An arginine on a loop of the target, a PAAR domain-containing protein from Pseudomonadota, stood out at this site, flanked by cysteines and close to a leucine and an isoleucine on the strands. The binder was a 114-residue nanobody, numbered sequentially along its chain. All structures and outcomes were computed, not measured, with the effect of each edit inferred from the predicted interface.

Target: MATRYYITLGASTTAGGTVTSASSLLALDGVKVALEGDQVSCPVCGTTGIIGLDGPRLPARHDGRQYALDGDLCLCRCDPPPRLVAVQHLCGQ

Starting nanobody: QVQLVESGGGLVQVGGSLRLSCVVSGSVSSSNILGWYRQAPGKRREMVADIFFDGRTDYAGSVKGRFTISRDNAKKTSYLQMNNVKPEDTGVYYCRLISTESYWGQGTQVTVSS

Predicted complex (target, then binder):
């Protein structure tokens, strides 16, 4: 079974964007894990995007928001939306 | 299949108001952006307004203060309230849903007349 790793603050997107907020209480080596709805910059379209979910995941939530995983969306004006890229490969679901 | 259907377009006089609706059918992630774009004849399609699933909005400068985007997640509908319309607002208005991919409606014509 393939692990989908957590997305942390500062992670990249496939379009060169960056995860700029991480609202969970979970940290990996001092870096917080992001949630659905956290902010992501996008240099291609110039939009401040937000994390959208794609694909199955465990039901764990913080404040009603699920944890962001590798391959989740940068919801911005790009077509198609860029994908989040995990920068750590030790913890996931 | 995901489909977007716009309604509410038509003829409106300069300074008047019009409300557009976009109904989304089909299965999509709740994490999405609903938007309105417009295209005048001979011009490129341009963004008018976006509303994120958390309620954040963004507007083109040319419509800010005059247009308001909103969404009703229970009805899977976005709305564009167009107030104080101007001749340059004439065009075909398209609903857009940004999810795993972009989906577009077929458009509704808005014509501003004096």
């Amino acid at each position: 079974m393939a692990t989908r790793y957590y997305i942390t603050l500062g992670a990249s997107t496939t379009a060169g964007g960056t995860v700029t907020s991480a609202s969970s209480l979970l940290a990996l080596d001092g870096v917080k894990v992001a949630l659905e709805g956290d902010q992501v910059s996008c240099p291609v379209c110039g939009t401040t995007g937000i994390i959208g979910l794609d694909g199955p995941r465990l039901p764990a939530r913080h404040d009603g928001r699920q944890y962001a995983l590798d391959g989740d969306l940068c919801l911005c004006r790009c077509d198609p939306p860029p994908r989040l890229v995990a920068v750590q490969h030790l913890c996931g679901q | 299949q995901v489909q977007l259907v716009e309604s509410g377009g038509g003829l409106v006089q300069v300074g008047g108001s019009l409300r557009l609706s976009c109904v989304v059918s089909g299965s999509v992630s709740s994490s999405n952006i609903l938007g309105w774009y417009r295209q005048a004849p001979g011009k490129r399609r341009e963004m008018v307004a976006d509303i994120f699933f958390d309620g954040r909005t963004d507007y083109a400068g040319s419509v800010k203060g005059r247009f308001t985007i909103s969404r009703d997640n229970a009805k899977k509908t976005s709305y564009l309230q167009m107030n104080n319309v101007k001749p340059e607002d004439t065009g075909v208005y398209y609903c857009r849903l940004i999810s795993t991919e972009s989906y577009w409606g077929q458009g509704t014509q808005v014509t501003v007349s004096s």

In the starting model, that arginine, target R77, formed salt bridges with binder D50 and D58, lay against framework M47 and accepted a backbone hydrogen bond from R96. Binder I33, F52 and F53 covered the patch around target I50 and L75. Binder S31 hydrogen-bonded to target E36, and binder R56 to the backbone of target T48. Each step edited the working design, the best nanobody so far.

Step 1 was S102→D in CDR3. All told, the variant was predicted to bind more strongly. Serine had only grazed target D79, and aspartate put a like charge beside it, which did not explain the gain. Elsewhere, binder S29 bonded to target E36, while binder I33 and F53 exchanged some contacts for target I50 and G37, respectively. The edit entered the working design.

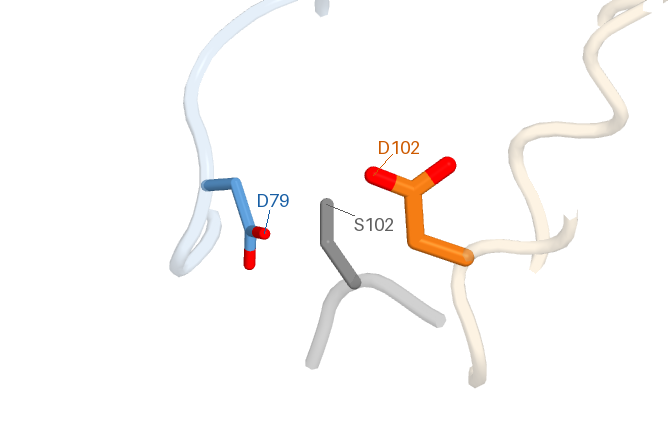
S102→D near target D79, with the old side chain gray, the new one orange and target residues blue. These views use one predicted model apiece and draw its polar contacts as dashes; some don't hold up in repeat predictions, and the text doesn't count them.

Step 2 was S99→N in CDR3. Taken on its own, it appeared to disfavor binding in the model. Both side chains merely brushed target L75, so the contacts left the decline unexplained. S99 stayed.

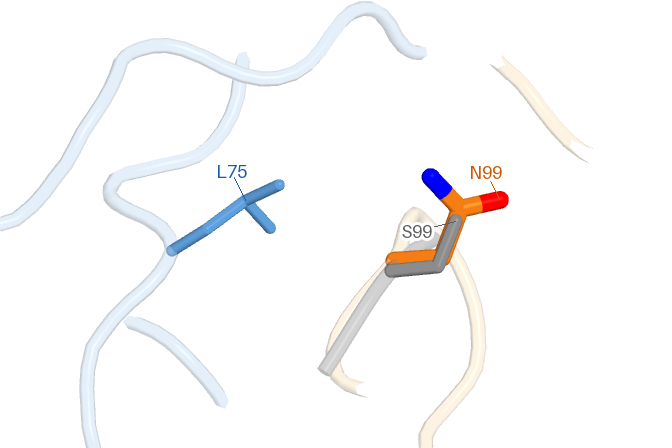
S99→N beside target L75.

Step 3 was F53→L in CDR2. The variant's predicted engagement with the target faded sharply. The ring had rested on target G37 and I50, whereas leucine found no lasting partner, and binder S29 and S31 lost their bonds to target E36. A broad, flat side chain probably suited the surface left open by the glycine. F53 stayed.

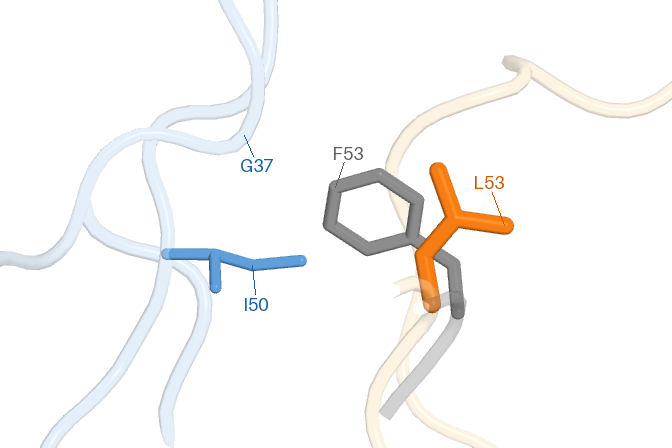
F53→L with target G37 and I50.

Step 4 was I33→N in CDR1. With it applied, binding was expected to be greatly reduced. Isoleucine had sat against target I50 and L75, and the variant could not be placed reliably. A polar amide was plausibly a poor match for those hydrocarbon side chains. The edit was dropped.

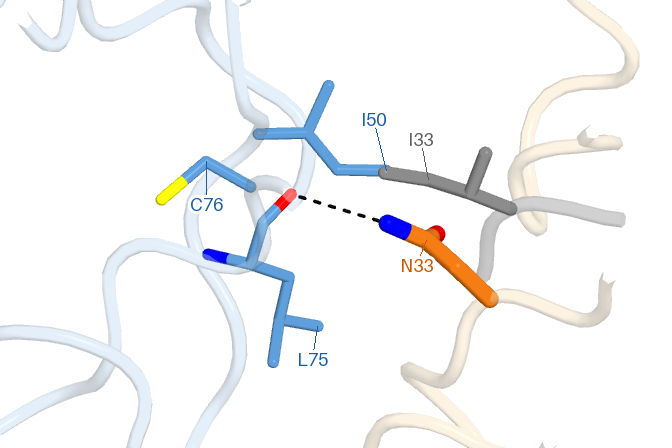
I33→N with target I50, L75 and C76.

Step 5 was I33→V. Relative to the working design, it made the predicted interaction much weaker, again without a dependable pose. Valine is hydrophobic but one carbon smaller, which suggested that bridging target I50 and L75 took reach as well as nonpolar character. I33 stayed.

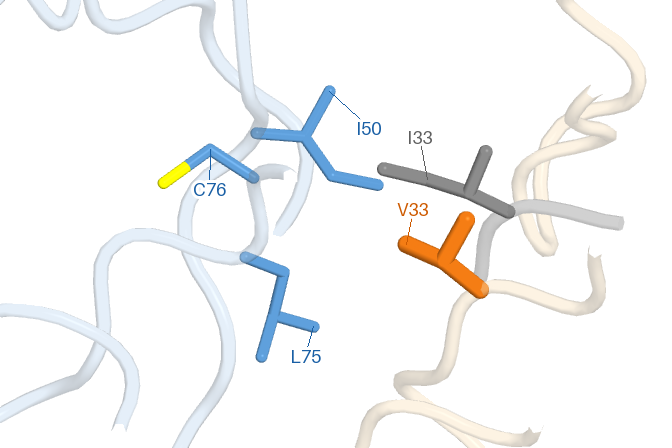
I33→V with target I50, L75 and C76.

Step 6 was R56→T in CDR2. All told, the variant was predicted to bind far more weakly. Arginine had lain along target T48 and hydrogen-bonded to its backbone. Threonine was probably too short to do the same, though the modelled placement was too uncertain to tell. R56 stayed.

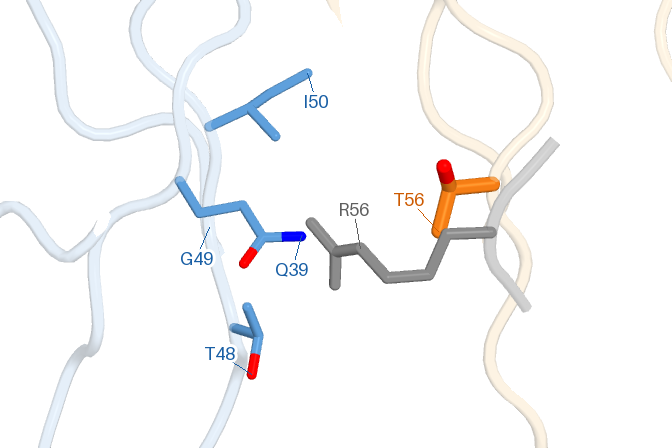
R56→T with target Q39, T48, G49 and I50.

Step 7 was T100→A + D102→H in CDR3. Taken together, the edits appeared to favor binding in the model. Histidine settled against target D79, removing the clash of negative charges, while alanine, like threonine, only skimmed the area around target L73. Binder I98 gained target C76 and R77, and binder F52 gained target T48. Charge relief was a plausible cause, but neither edit was isolated. Both were carried forward.

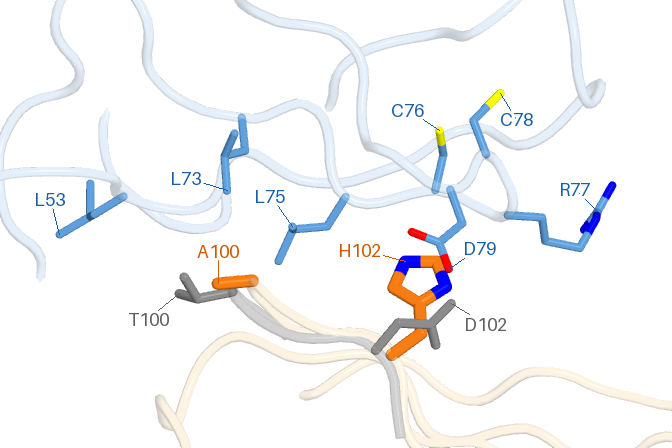
T100→A + D102→H with target L73, L75, R77, D79 and their neighbors.

Step 8 was I98→P + H102→S in CDR3. The variant's predicted engagement remained about steady. Proline kept target L75 but gave up C76 and R77, and serine scarcely reached target D79. Binder A100 closed on target L73, while other contacts went, including binder D50's salt bridge. Why these losses cost so little was unclear. Neither edit was kept.

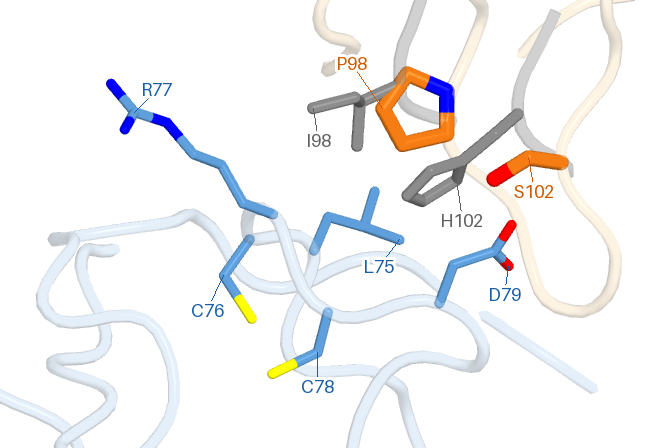
I98→P + H102→S along target L75 to D79.

Step 9 was I33→V + F53→R. With both applied, binding was expected to be greatly reduced. Valine held target I50 but lost L75, while arginine lost target G37 and only grazed I50. Valine alone had already been costly, so arginine's share could not be judged. Both were dropped.

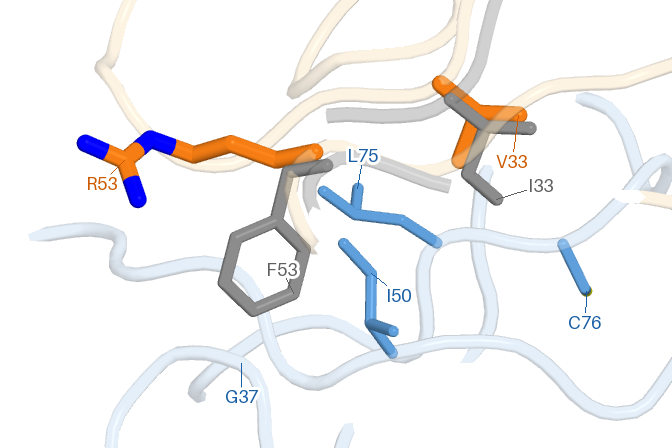
I33→V + F53→R with target G37, I50, L75 and C76.

Step 10 was S31→Y in CDR1. Relative to the working design, it made the predicted interaction stronger. Serine's hydrogen bond to target E36 gave way to a ring spread over target E36, G37 and R65, and binder F52 shifted from target G49 to T47. The wider contact apparently outweighed the lost bond. Y31 joined the working design.

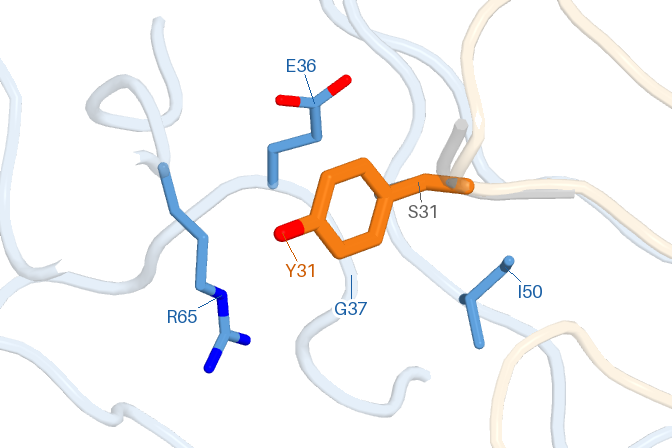
S31→Y with target E36, G37, I50 and R65.

Step 11 was Y31→R. All told, the variant was predicted to bind more weakly. Arginine formed a salt bridge with target E36, but left G37 and brought its positive charge near target R65. Binder S29 also lost its bond to target E36. With opposite charges side by side here, a neutral ring seemed the better fit. Y31 stayed.

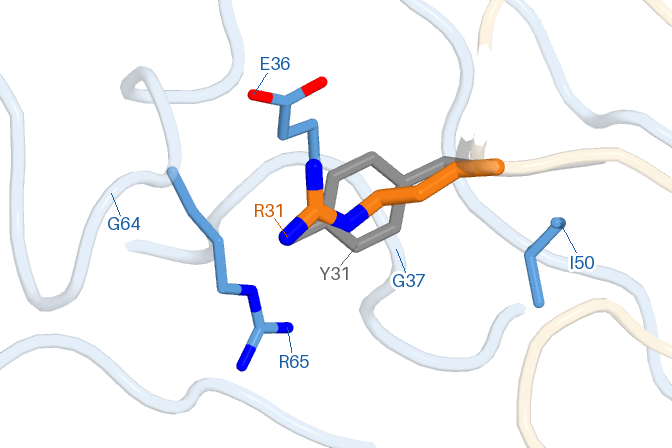
Y31→R with target E36, G37, R65 and their neighbors.

Step 12 was F53→M. Taken on its own, it appeared to disfavor binding heavily in the model. Like leucine, methionine failed to hold target G37 and I50, suggesting that hydrophobicity could not replace the ring's shape. The edit was dropped.

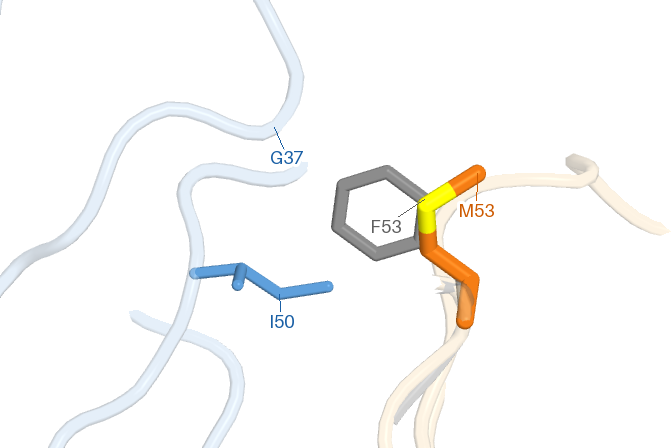
F53→M with target G37 and I50.

Step 13 was Y31→R + D58→N. The variant's predicted engagement faded sharply. Binder R31 again paired with target E36 while crowding R65. In CDR2, neutral asparagine gave up the salt bridge to target R77, and binder F52 and R56 lost contact with target T47 and T48, respectively. The fall exceeded that of Y31→R alone, implying that D58's charge mattered. Neither edit was kept.

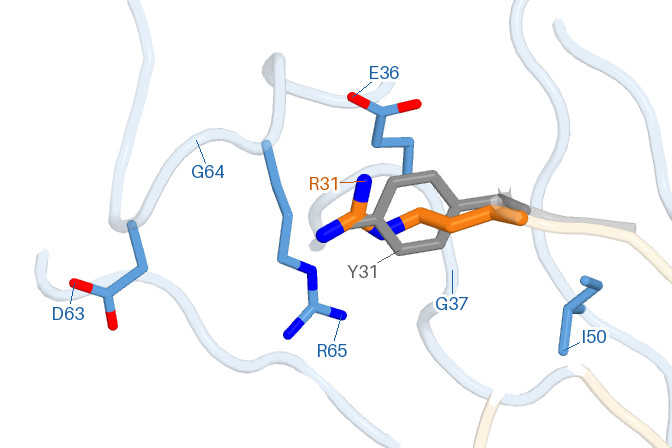
The Y31→R edit of this pair, with target E36, G37, R65 and their neighbors.

Step 14 was A100→S in CDR3. With it applied, binding was expected to be roughly maintained. Both residues made only glancing contact with target L53, L73 and L75, so the hydroxyl seemed to have little to gain or disturb. A100 stayed.

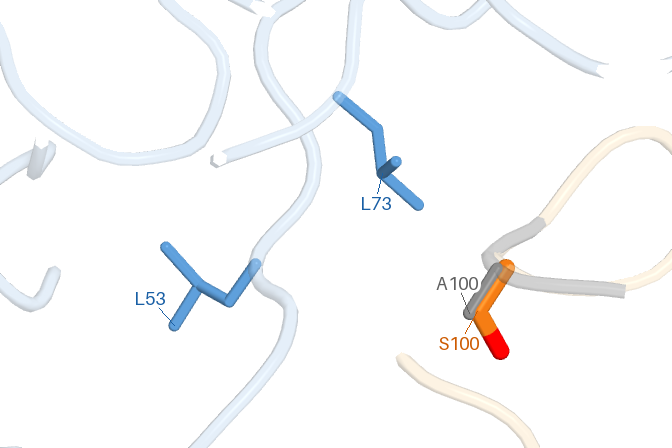
A100→S near target L53 and L73.

Step 15 was R56→F + D58→E in CDR2. Relative to the working design, the pair made the predicted interaction weaker. Phenylalanine lay against target T48 without the backbone bond. Glutamate kept the negative charge but bonded to target T48 instead of pairing with R77. Binder Y31 and I33 also lost target G37 and L75, respectively. The cost could not be assigned to either edit, and both were dropped.

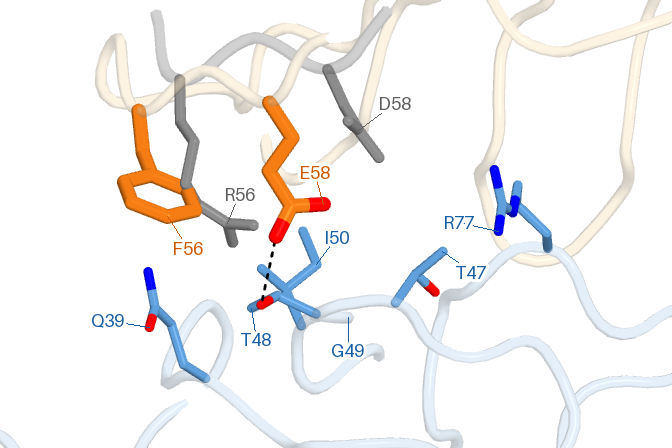
R56→F + D58→E with target T48, R77 and their neighbors.

Step 16 was D50→Q in CDR2. All told, the variant was predicted to bind about the same. Glutamine lost the salt bridge but still lay against target R77, perhaps enough while binder D58 supplied a countercharge. D50 stayed.

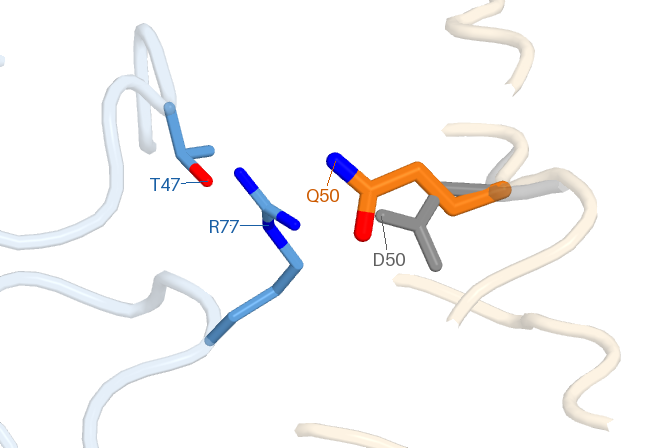
D50→Q with target T47 and R77.

Step 17 was R56→L. Taken on its own, it appeared to disfavor binding in the model. Leucine, with no side-chain hydrogen-bond donor, left target T48 and only brushed Q39. Binder I33 lost target L75 and binder F52 lost target T47, hinting that arginine had steadied the surrounding interface. The edit was dropped.

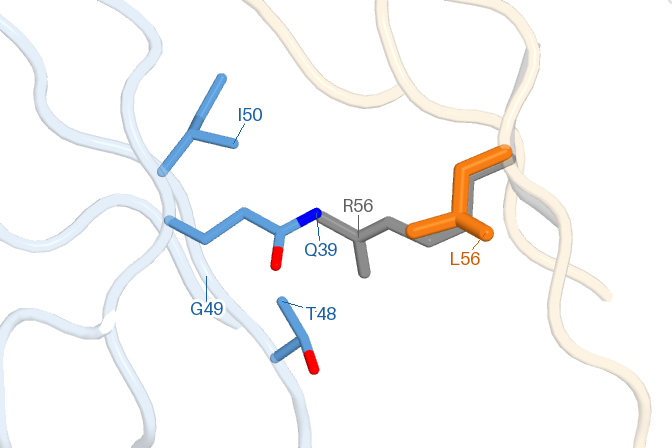
R56→L with target Q39, T48, G49 and I50.

Step 18 was R56→I. The variant's predicted engagement faded. Isoleucine likewise traded target T48 for a faint touch on Q39, with the same losses at binder I33 and F52. Together with the threonine result, this suggested that the position needed both length and a donor. R56 stayed.

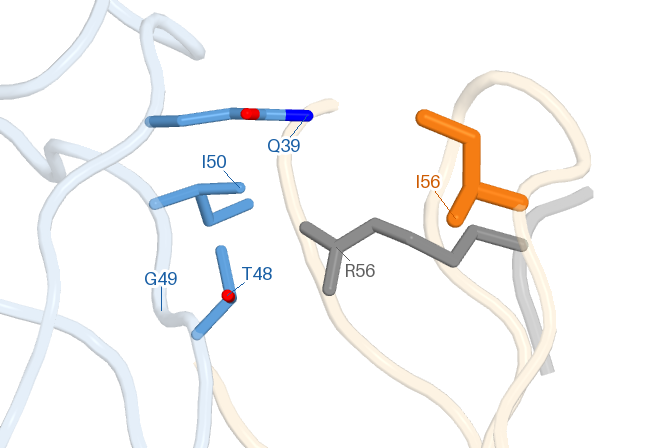
R56→I with target Q39, T48, G49 and I50.

The best design overall came from step 10 and carried S31→Y + T100→A + S102→H. It was predicted to bind far better than the start, with a confidently modelled interface.

Final nanobody: QVQLVESGGGLVQVGGSLRLSCVVSGSVSSYNILGWYRQAPGKRREMVADIFFDGRTDYAGSVKGRFTISRDNAKKTSYLQMNNVKPEDTGVYYCRLISAEHYWGQGTQVTVSS

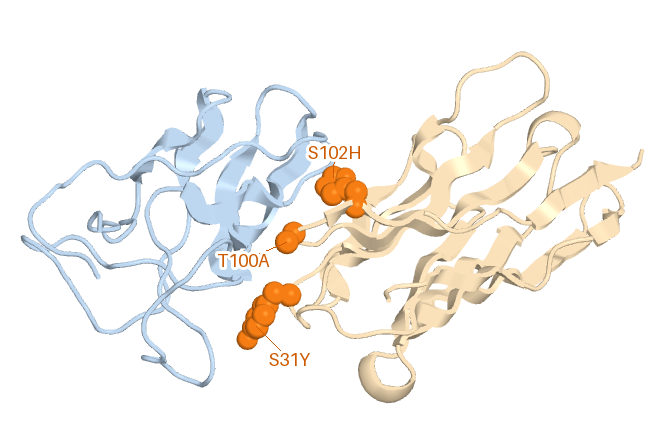
The final complex, with the target pale blue, the binder pale orange and side chains that differ from the start as orange spheres.

For this target, the predictions favored isoleucine at binder position 33, spanning target I50 and L75, and aromatic rings at 53, over target G37 and I50, and at 31, over target E36, G37 and R65. They favored arginine at 56 to reach the backbone of target T48, and aspartate at 58 to pair with target R77, although 58 was only edited in combination. Histidine at 102 was compatible with target D79, while position 100 tolerated either alanine or serine and position 50 a neutral amide. The predictions disfavored a smaller or polar residue at 33, leucine or methionine at 53, short or nonpolar residues at 56, asparagine at 99 and a positive charge beside target R65.